Student: The target is an aminoalkylphosphonic acid N-acetyltransferase from unclassified Candidatus Bathyarchaeota: MNILKVRSVDENDLFALVVLAEEFMPGEAIEEKRIDMLRQALEKPNYELLVAELNGEIVGFIDQWVICDFAHGAKLSYIQNLYVASQHRGKGVGSRLLQEIIKNSKKKGVLEIHAVTGFNNKPAVQLYKKYGLVKESLQLEMEFK

The starting design is a 71-residue minibinder: MSDEDMLRAFAILKRMAAGEDREATMAEVRAVLGDDVDKLDSHLDLFVEVYRDTKFNPEGQRRAEARRRAR

The predicted pose of the binder on its target:
């Protein structure tokens, strides 16, 4: 019997999260930078990080920022990351993570919830659309050298 | 456990992922983390799998992976 639990991050999750972040974005940053960014984000009351625990093992995560948007006259949620460990995909982990973050954002009184994924990432797009994130917009980025 | 101890543990564990003896390297990690080493157990195999392939140009690898970044 598989027990899947979604919960807030705690101090004992740090090793797992850094390992999963490396699987997610290999070579993008050294561990010290990832820990530093995580510690800074966790200090902010408008940041939320949830982990998925399958039979005691951390197998995925989702995070969001809730930001005041003066033009909307409202708070908006921005999902920053949604990741499931490669060997645990296809088991509903991503759905459970997304459902919980949507539930929490509703409790915070947000007007809209936003996510970003790669244009060709059809599984992620289908997952987001399944749970109501159906309006598409273009996101552009520039890397500073 | 402190972030500095965790970073020292990562450095040792990268040697394990590169092929050094698991029992010896885990003994070194235990010397750094004490009983907190047991908290790593569920992700050690994933760590080895993920970090085994980091022998390339890190800048080139990051750019390639960033272009293929799919979640």
């Amino acid at each position: 019997m598989n027990i899947l639990k979604v919960r807030s991050v705690d101090e004992n999750d740090l090793f797992a999260l850094v390992v999963l972040a490396e699987e997610f974005m290999p070579g993008e940053a050294i561990e010290e930078k990832r820990i530093d960014m995580l510690r800074q984000a966790l200090e902010k009351p408008n940041y939320e990080l949830l982990v998925a625990e399958l039979n005691g093992e951390i197998v995925g995560f989702i995070d969001q920022w809730v930001i005041c948007d003066f033009a909307h006259g409202a708070k908006l949620s921005y999902i920053q990351n949604l990741y499931v460990a490669s060997q645990h995909r296809g088991k509903g982990v991503g759905s459970r993570l997304l459902q919980e973050i949507i539930k929490n954002s509703k409790k915070k009184g947000v007007l809209e919830i936003h996510a970003v994924t790669g244009f060709n990432n059809k599984p992620a797009v289908q997952l987001y659309k399944k749970y109501g994130l159906v309006k598409e917009s273009l996101q552009l980025e520039m890397e500073f050298k | 456990m402190s972030d500095e101890d965790m970073l020292r543990a990562f450095a040792i564990l990268k040697r394990m992922a590169a092929g050094e003896d698991r029992e010896a390297t885990m003994a070194e990690v235990r010397a750094v983390l004490g009983d907190d080493v047991d908290k790593l157990d569920s992700h050690l195999d994933l760590f080895v799998e993920v970090y085994r392939d980091t022998k390339f140009n890190p800048e080139g690898q990051r750019r390639a992976e960033a272009r293929r970044r799919a979640r």

Where do they meet?

Tutor: Binder helices 1 and 3 cover a hydrophobic patch formed by the target's Phe15, Val18 and Val19, bordered by its acidic Glu22, Glu23, Glu31 and Glu57. All structures and outcomes here come from a structural model, so they are plausible predictions that remain unmeasured.

Student: The first round makes S42M and E65Y in the binder. Ser42 in helix 3 touches target Glu57; Glu65 in helix 4 has no steady partner.

Tutor: Predicted binding is essentially unchanged, so the start remains the baseline. Met42 keeps the contact and Tyr65 reaches target Gly27 and Glu28, to no evident benefit.

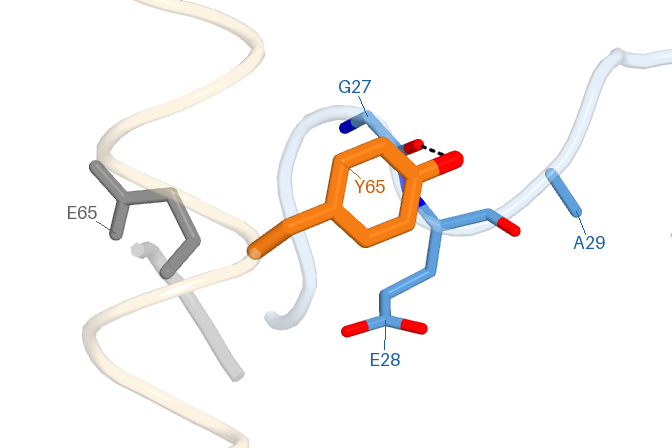
E65Y near target Gly27, Glu28 and Ala29, with the old side chain gray, the new orange and target residues blue. These views use one predicted model apiece and draw its polar contacts as dashes; the description keeps to bonds found in a majority of the models.

Student: What about F10Q? Phe10 in helix 1 rests against target Phe15, Val18 and Glu31.

Tutor: Predicted affinity decreases sharply, and no reliable pose emerges. Polar glutamine probably cannot replace an aromatic ring on this patch.

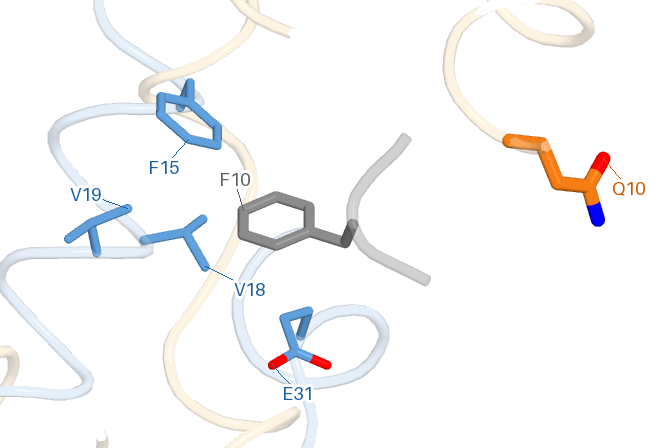
F10Q overlaid on the earlier pose, beside target Phe15, Val18, Val19 and Glu31.

Student: And R63A with E65K? Neither helix 4 residue steadily touches the target.

Tutor: The prediction is about level. The new residues stay unengaged, while the binder shifts and its His43 leaves target Glu57.

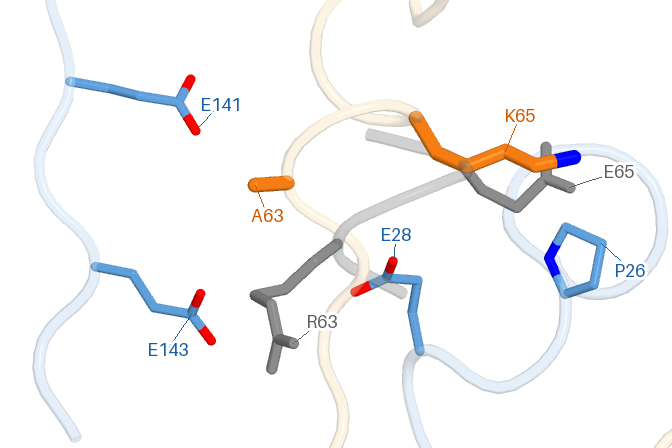
R63A and E65K with target Pro26, Glu28, Glu141 and Glu143.

Student: Next, F10H changes the ring on the hydrophobic patch, and R62L a helix 4 residue without steady contacts.

Tutor: This is a much poorer predicted binder, with no dependable placement. Histidine may be too polar for the patch, though R62L could contribute.

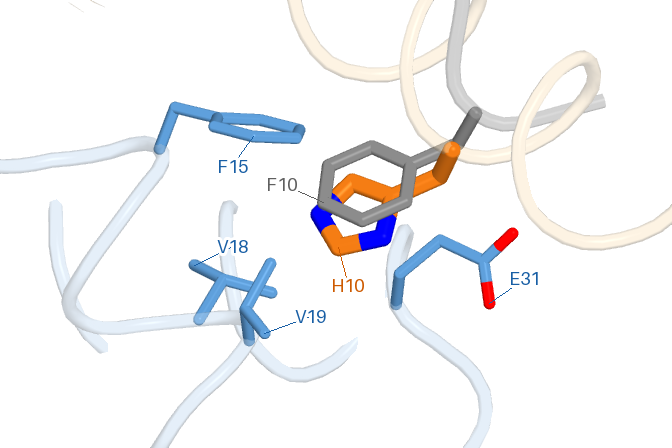
F10H beside target Phe15, Val18, Val19 and Glu31.

Student: How do L13D and Q61I fare? Leu13 in helix 1 touches target Phe15; Gln61 in helix 4 lacks a partner.

Tutor: They come out far behind in the prediction, leaving the pose uncertain. A carboxylate beside that target ring is plausibly costly, but the mutations aren't separated.

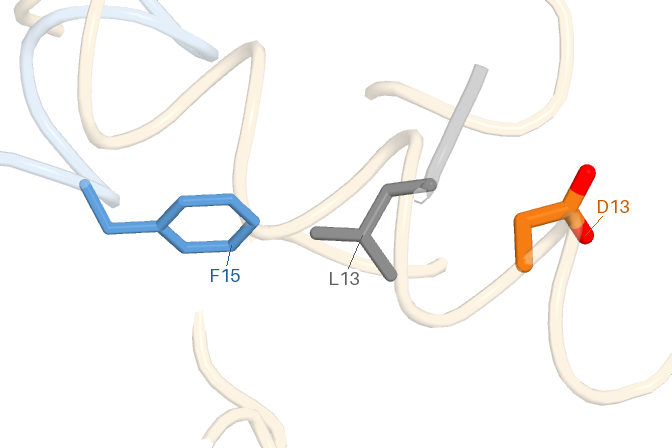
L13D overlaid on the earlier pose, near target Phe15.

Student: Then come A31E and H43Y. Binder Ala31 in helix 2 makes no steady contact. His43 in helix 3 meets target Phe15, Ala16, Glu57 and Ile58, hydrogen-bonding to Ile58's backbone.

Tutor: Predicted binding is improved, and this becomes the baseline. Tyr43 keeps the hydrogen bond but stops packing against Ile58. The pose shifts, bringing binder Met6 onto target Leu14, and binder Phe10 and Tyr51 onto target Val19. That broader hydrophobic coverage may explain the gain. The binder's new Glu31 has no partner, yet neither mutation can take sole credit.

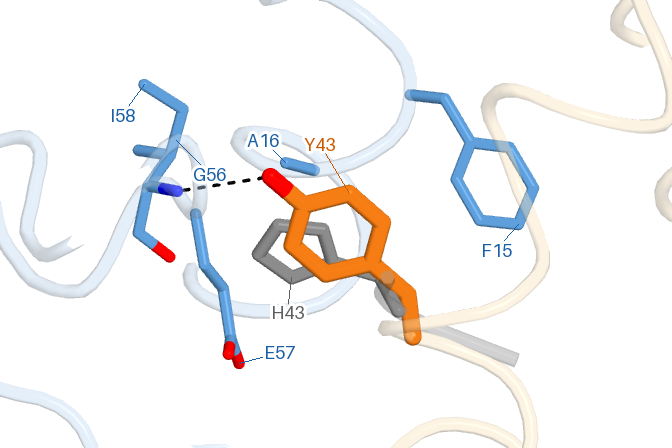
H43Y among target Phe15, Ala16, Glu57 and Ile58.

Student: What of F47L with V50N in helix 3? Phe47 lies against target Phe15 and Val19, and Val50 against target Glu22 and Glu23.

Tutor: Predicted binding is reduced. Leu47 touches target Val19 and Glu22, while Asn50 retains only Glu23. The binder shifts, and its Phe10 loses Val19. A smaller residue at 47 and a polar one at 50 probably fit less snugly.

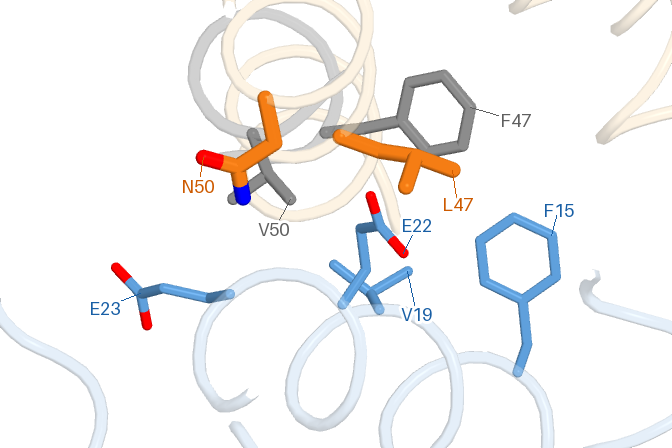
F47L and V50N with target Phe15, Val19, Glu22 and Glu23.

Student: And D3T with Y43P? Asp3 in helix 1 touches target Ile35, forms a salt bridge with Arg39 and lies near Glu11. Binder Tyr43 holds that backbone hydrogen bond.

Tutor: The pair is computed to be strongly unfavorable. Thr3 keeps Ile35 and hydrogen-bonds to Arg39, but Pro43 loses target Glu57 and the Ile58 bond, and the pose moves. Proline cannot donate that bond and may distort helix 3.

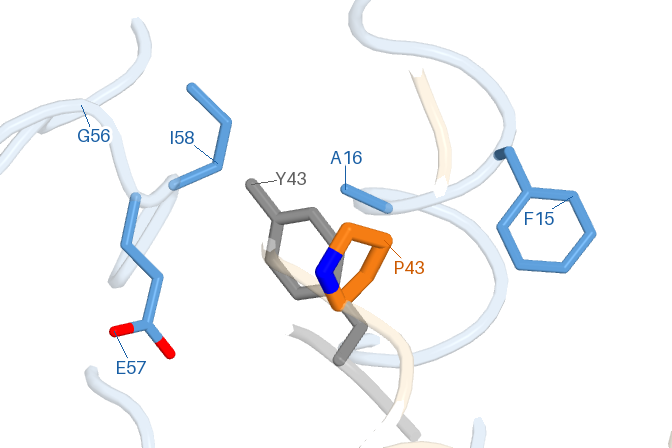
Y43P beside target Phe15, Ala16, Glu57 and Ile58.

Student: What does M16R do? Met16 in helix 1 has no lasting target contact.

Tutor: Predicted affinity increases, and Arg16 joins the baseline despite lacking a partner too. In the shifted pose, binder Met1 meets target Phe15, binder Tyr43 meets target Val19, and binder Ser42 hydrogen-bonds to target Glu57. Binder Leu13 and Phe47 leave Phe15. Positive charge may suit this acidic surface from a distance, but no direct contact explains the gain.

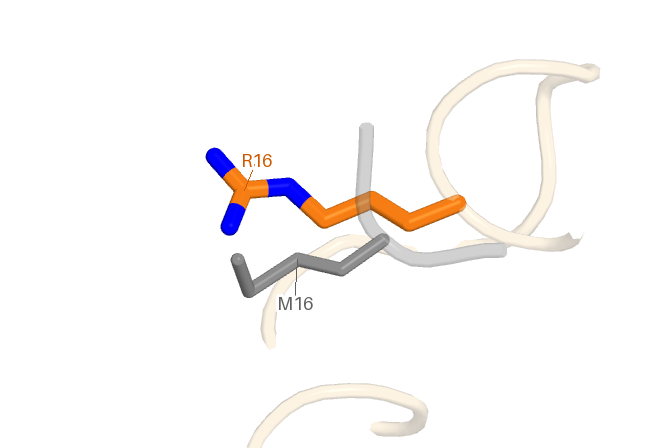
M16R, with no target residue close enough to draw.

Student: How about F47W with V50N? Phe47 now touches target Val19, Glu22 and Glu31; Val50 touches target Glu22, Glu23 and Pro26.

Tutor: Predicted binding is greatly reduced. Trp47 loses target Glu31, and Asn50 only grazes Glu23. Tryptophan may be too bulky, though asparagine could be responsible as well.

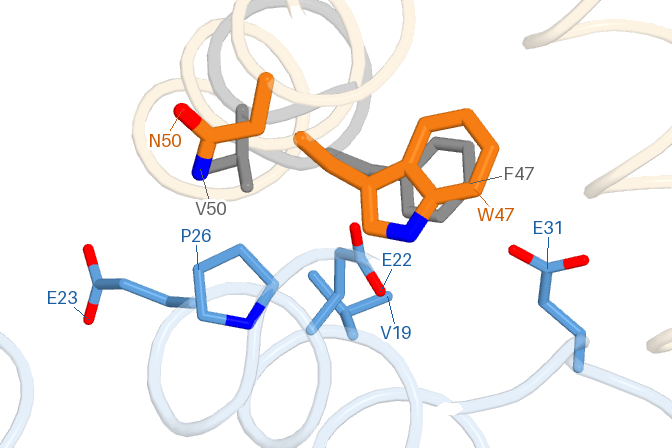
F47W and V50N with target Val19, Glu22, Glu23, Pro26 and Glu31.

Student: And R69S, at a helix 4 position with no steady partner?

Tutor: Predicted affinity holds about even, so the baseline stays. Ser69 doesn't engage the target either.

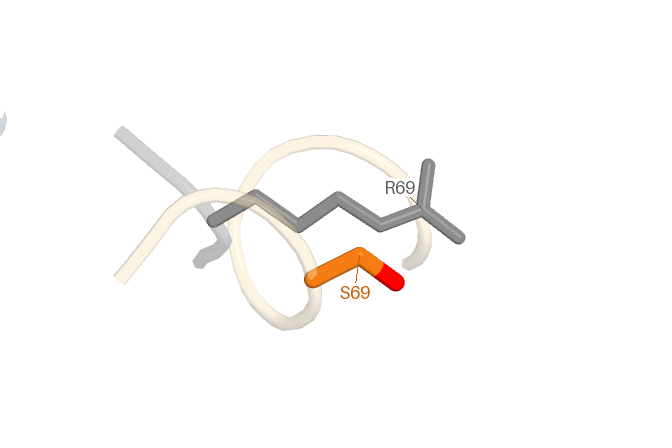
R69S, with no target residue within drawing range.

Student: The next round pairs Y43H with L44I in helix 3. Tyr43 touches target Phe15, Ala16, Val19 and Glu57 and bonds to Ile58; binder Leu44 touches Phe15.

Tutor: It comes out ahead in the prediction and becomes the baseline. His43 keeps the bond and trades Phe15 for packing against Ile58, while Ile44 stays on Phe15. Binder Arg71 gains a salt bridge to target Glu28. Swaps in both directions at 43 accompany gains, so the partner mutations or the surroundings may matter more than which ring sits there.

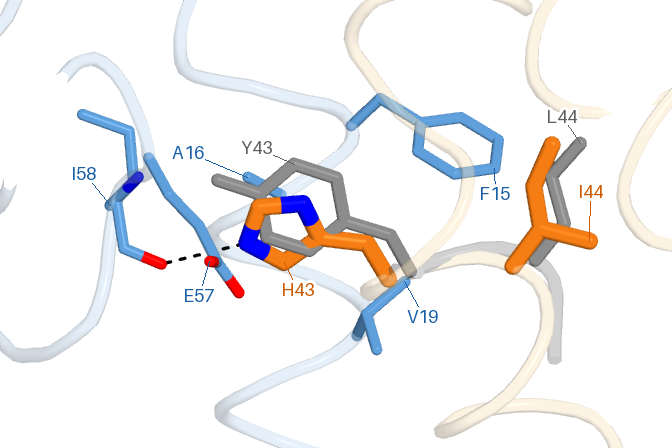
Y43H and L44I among target Phe15, Ala16, Val19, Glu57 and Ile58.

Student: What about F47R and T54S? Phe47 spans target Val19, Glu22 and Glu31; Thr54, also in helix 3, touches target Pro26.

Tutor: Predicted affinity decreases steeply, and the binder cannot be placed reliably. Despite the nearby glutamates, position 47 seems to need nonpolar packing, although T54S may share the blame.

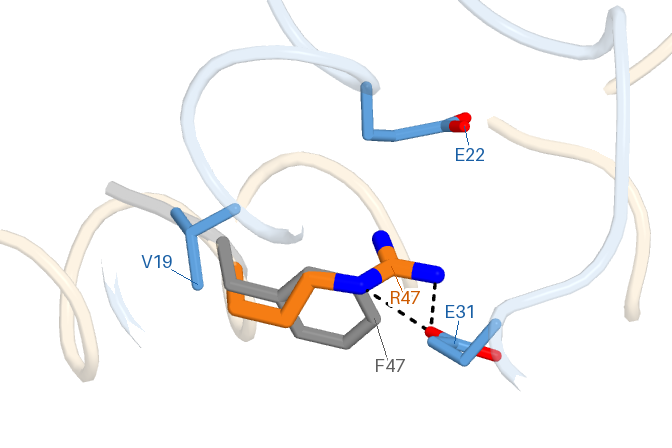
F47R near target Val19, Glu22 and Glu31.

Student: And F10V with R71K? Phe10 covers target Phe15, Val18, Val19 and Glu31. The binder's terminal Arg71 contacts target Met25, Glu28 and Gly118.

Tutor: That makes a far poorer predicted binder. Val10 retains only target Glu31, probably being too short to cover the patch. Lys71 keeps Met25 and forms backbone hydrogen bonds to target Thr117 and Asn121, but loses the Glu28 salt bridge, another possible cost.

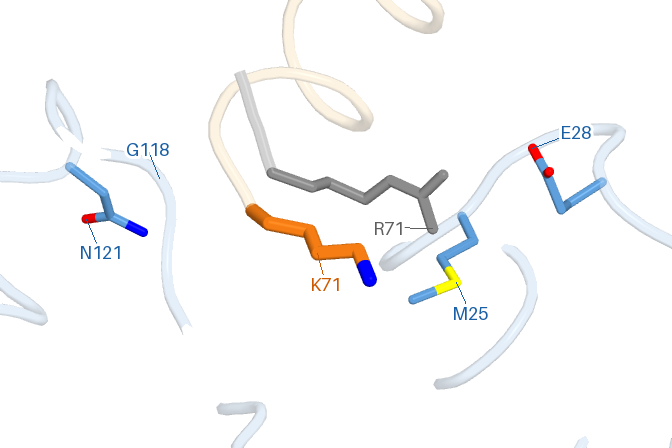
R71K with target Met25, Glu28, Gly118 and Asn121.

Student: How does F56Y fare? Phe56 in helix 3 has no steady contact in this baseline.

Tutor: Predicted binding is about the same, and the mutation isn't kept. The added hydroxyl finds no target partner.

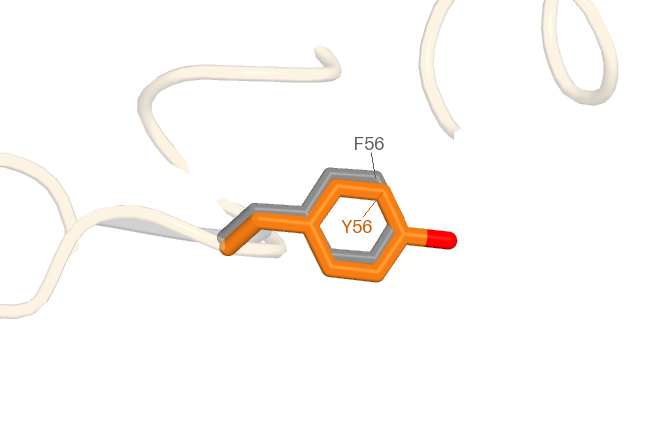
F56Y, with no target residue near enough to show.

Student: What of A9E with F10Y? Ala9 in helix 1 just brushes target Phe15, while binder Phe10 sits on the patch.

Tutor: Together they are computed to be highly unfavorable, with no trustworthy pose. Burying a hydroxyl, or placing a charge beside Phe15, could each be costly.

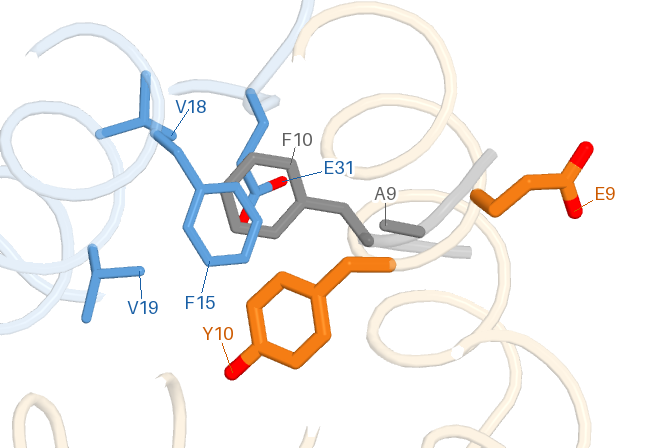
A9E and F10Y beside target Phe15, Val18, Val19 and Glu31.

Student: And M6L with F10E? Met6 touches target Leu14, Phe15 and Ile35, a helical turn from binder Phe10 on the patch.

Tutor: This falls far behind in the prediction, and its placement is unresolved. Glutamate likely suits neither the hydrophobic patch nor nearby target Glu31. Leucine's own effect is unknown.

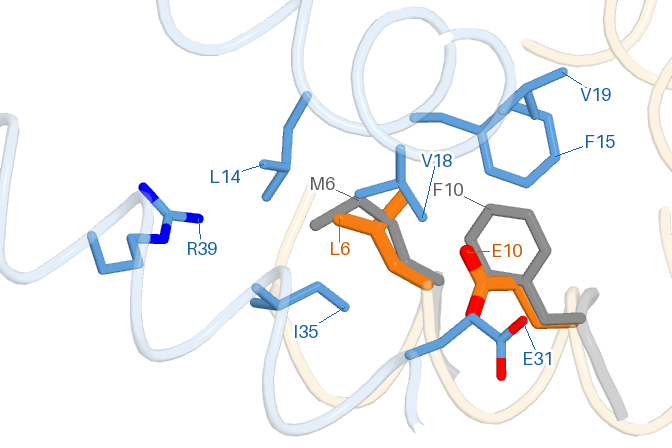
M6L and F10E with target Leu14, Phe15, Val18, Val19, Glu31 and Ile35.

Student: What about M6I with F47K, changing that same methionine and the ring on target Val19, Glu22 and Glu31?

Tutor: Predicted affinity decreases greatly. Ile6 loses target Ile35. Lys47 leaves Glu22 and forms a salt bridge with target Glu31, but binder Lys14 loses its own bridge there. The design seemingly gives up packing merely to exchange salt bridges.

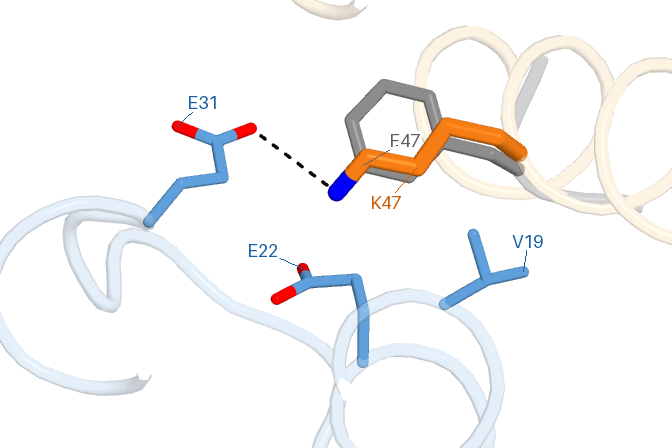
F47K near target Val19, Glu22 and Glu31.

Student: And D3S with R67A? Asp3 contacts target Ile35 and Arg39, near Glu11; binder Arg67 in helix 4 hydrogen-bonds to target Glu23's backbone.

Tutor: Predicted binding is roughly unchanged, so the baseline stands. Ser3 hydrogen-bonds to Arg39 and Ala67 has no partner. The lost contacts may be dispensable, or offset by less repulsion from Glu11.

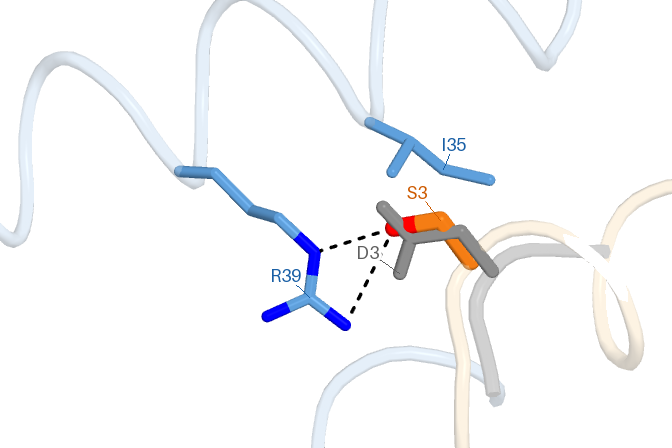
D3S beside target Ile35 and Arg39.

Student: Which design is best overall?

Tutor: The one carrying M16R, A31E and L44I, with His43 restored. It is a far better predicted binder than the start, with a confidently modelled interface: MSDEDMLRAFAILKRRAAGEDREATMAEVREVLGDDVDKLDSHIDLFVEVYRDTKFNPEGQRRAEARRRAR

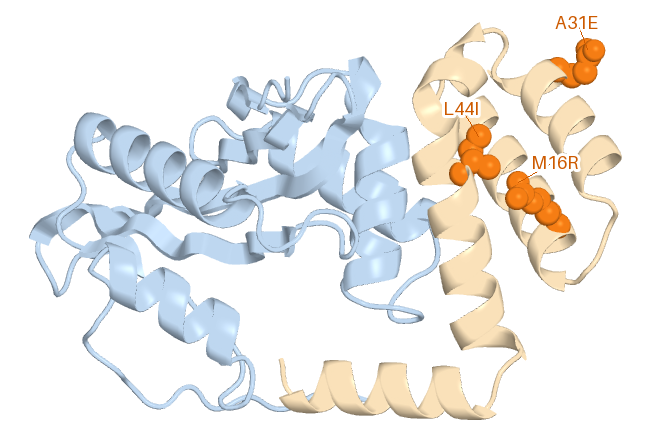
The final complex, with the target pale blue, the binder pale orange and side chains differing from the start as orange spheres.

Student: So what does this target want from a binder?

Tutor: The predictions favor phenylalanine at binder positions 10 and 47, together covering target Phe15, Val18 and Val19, with nonpolar support from binder Met6, Leu7, Leu40, Ile44 and Val50. At 43 they favor a hydrogen-bonding ring, histidine or tyrosine, that reaches target Ile58's backbone. Positive charge appears to belong around the edge: binder Lys14 pairs with target Glu31, binder Arg68 and Arg71 pair with target Glu28, and Arg16 helps without steady contact.

They disfavor smaller, more polar or charged replacements for either phenylalanine. Other things to avoid are tryptophan at 47, proline at 43, asparagine at 50 and acidic residues beside target Phe15, though those warnings rest on paired mutations.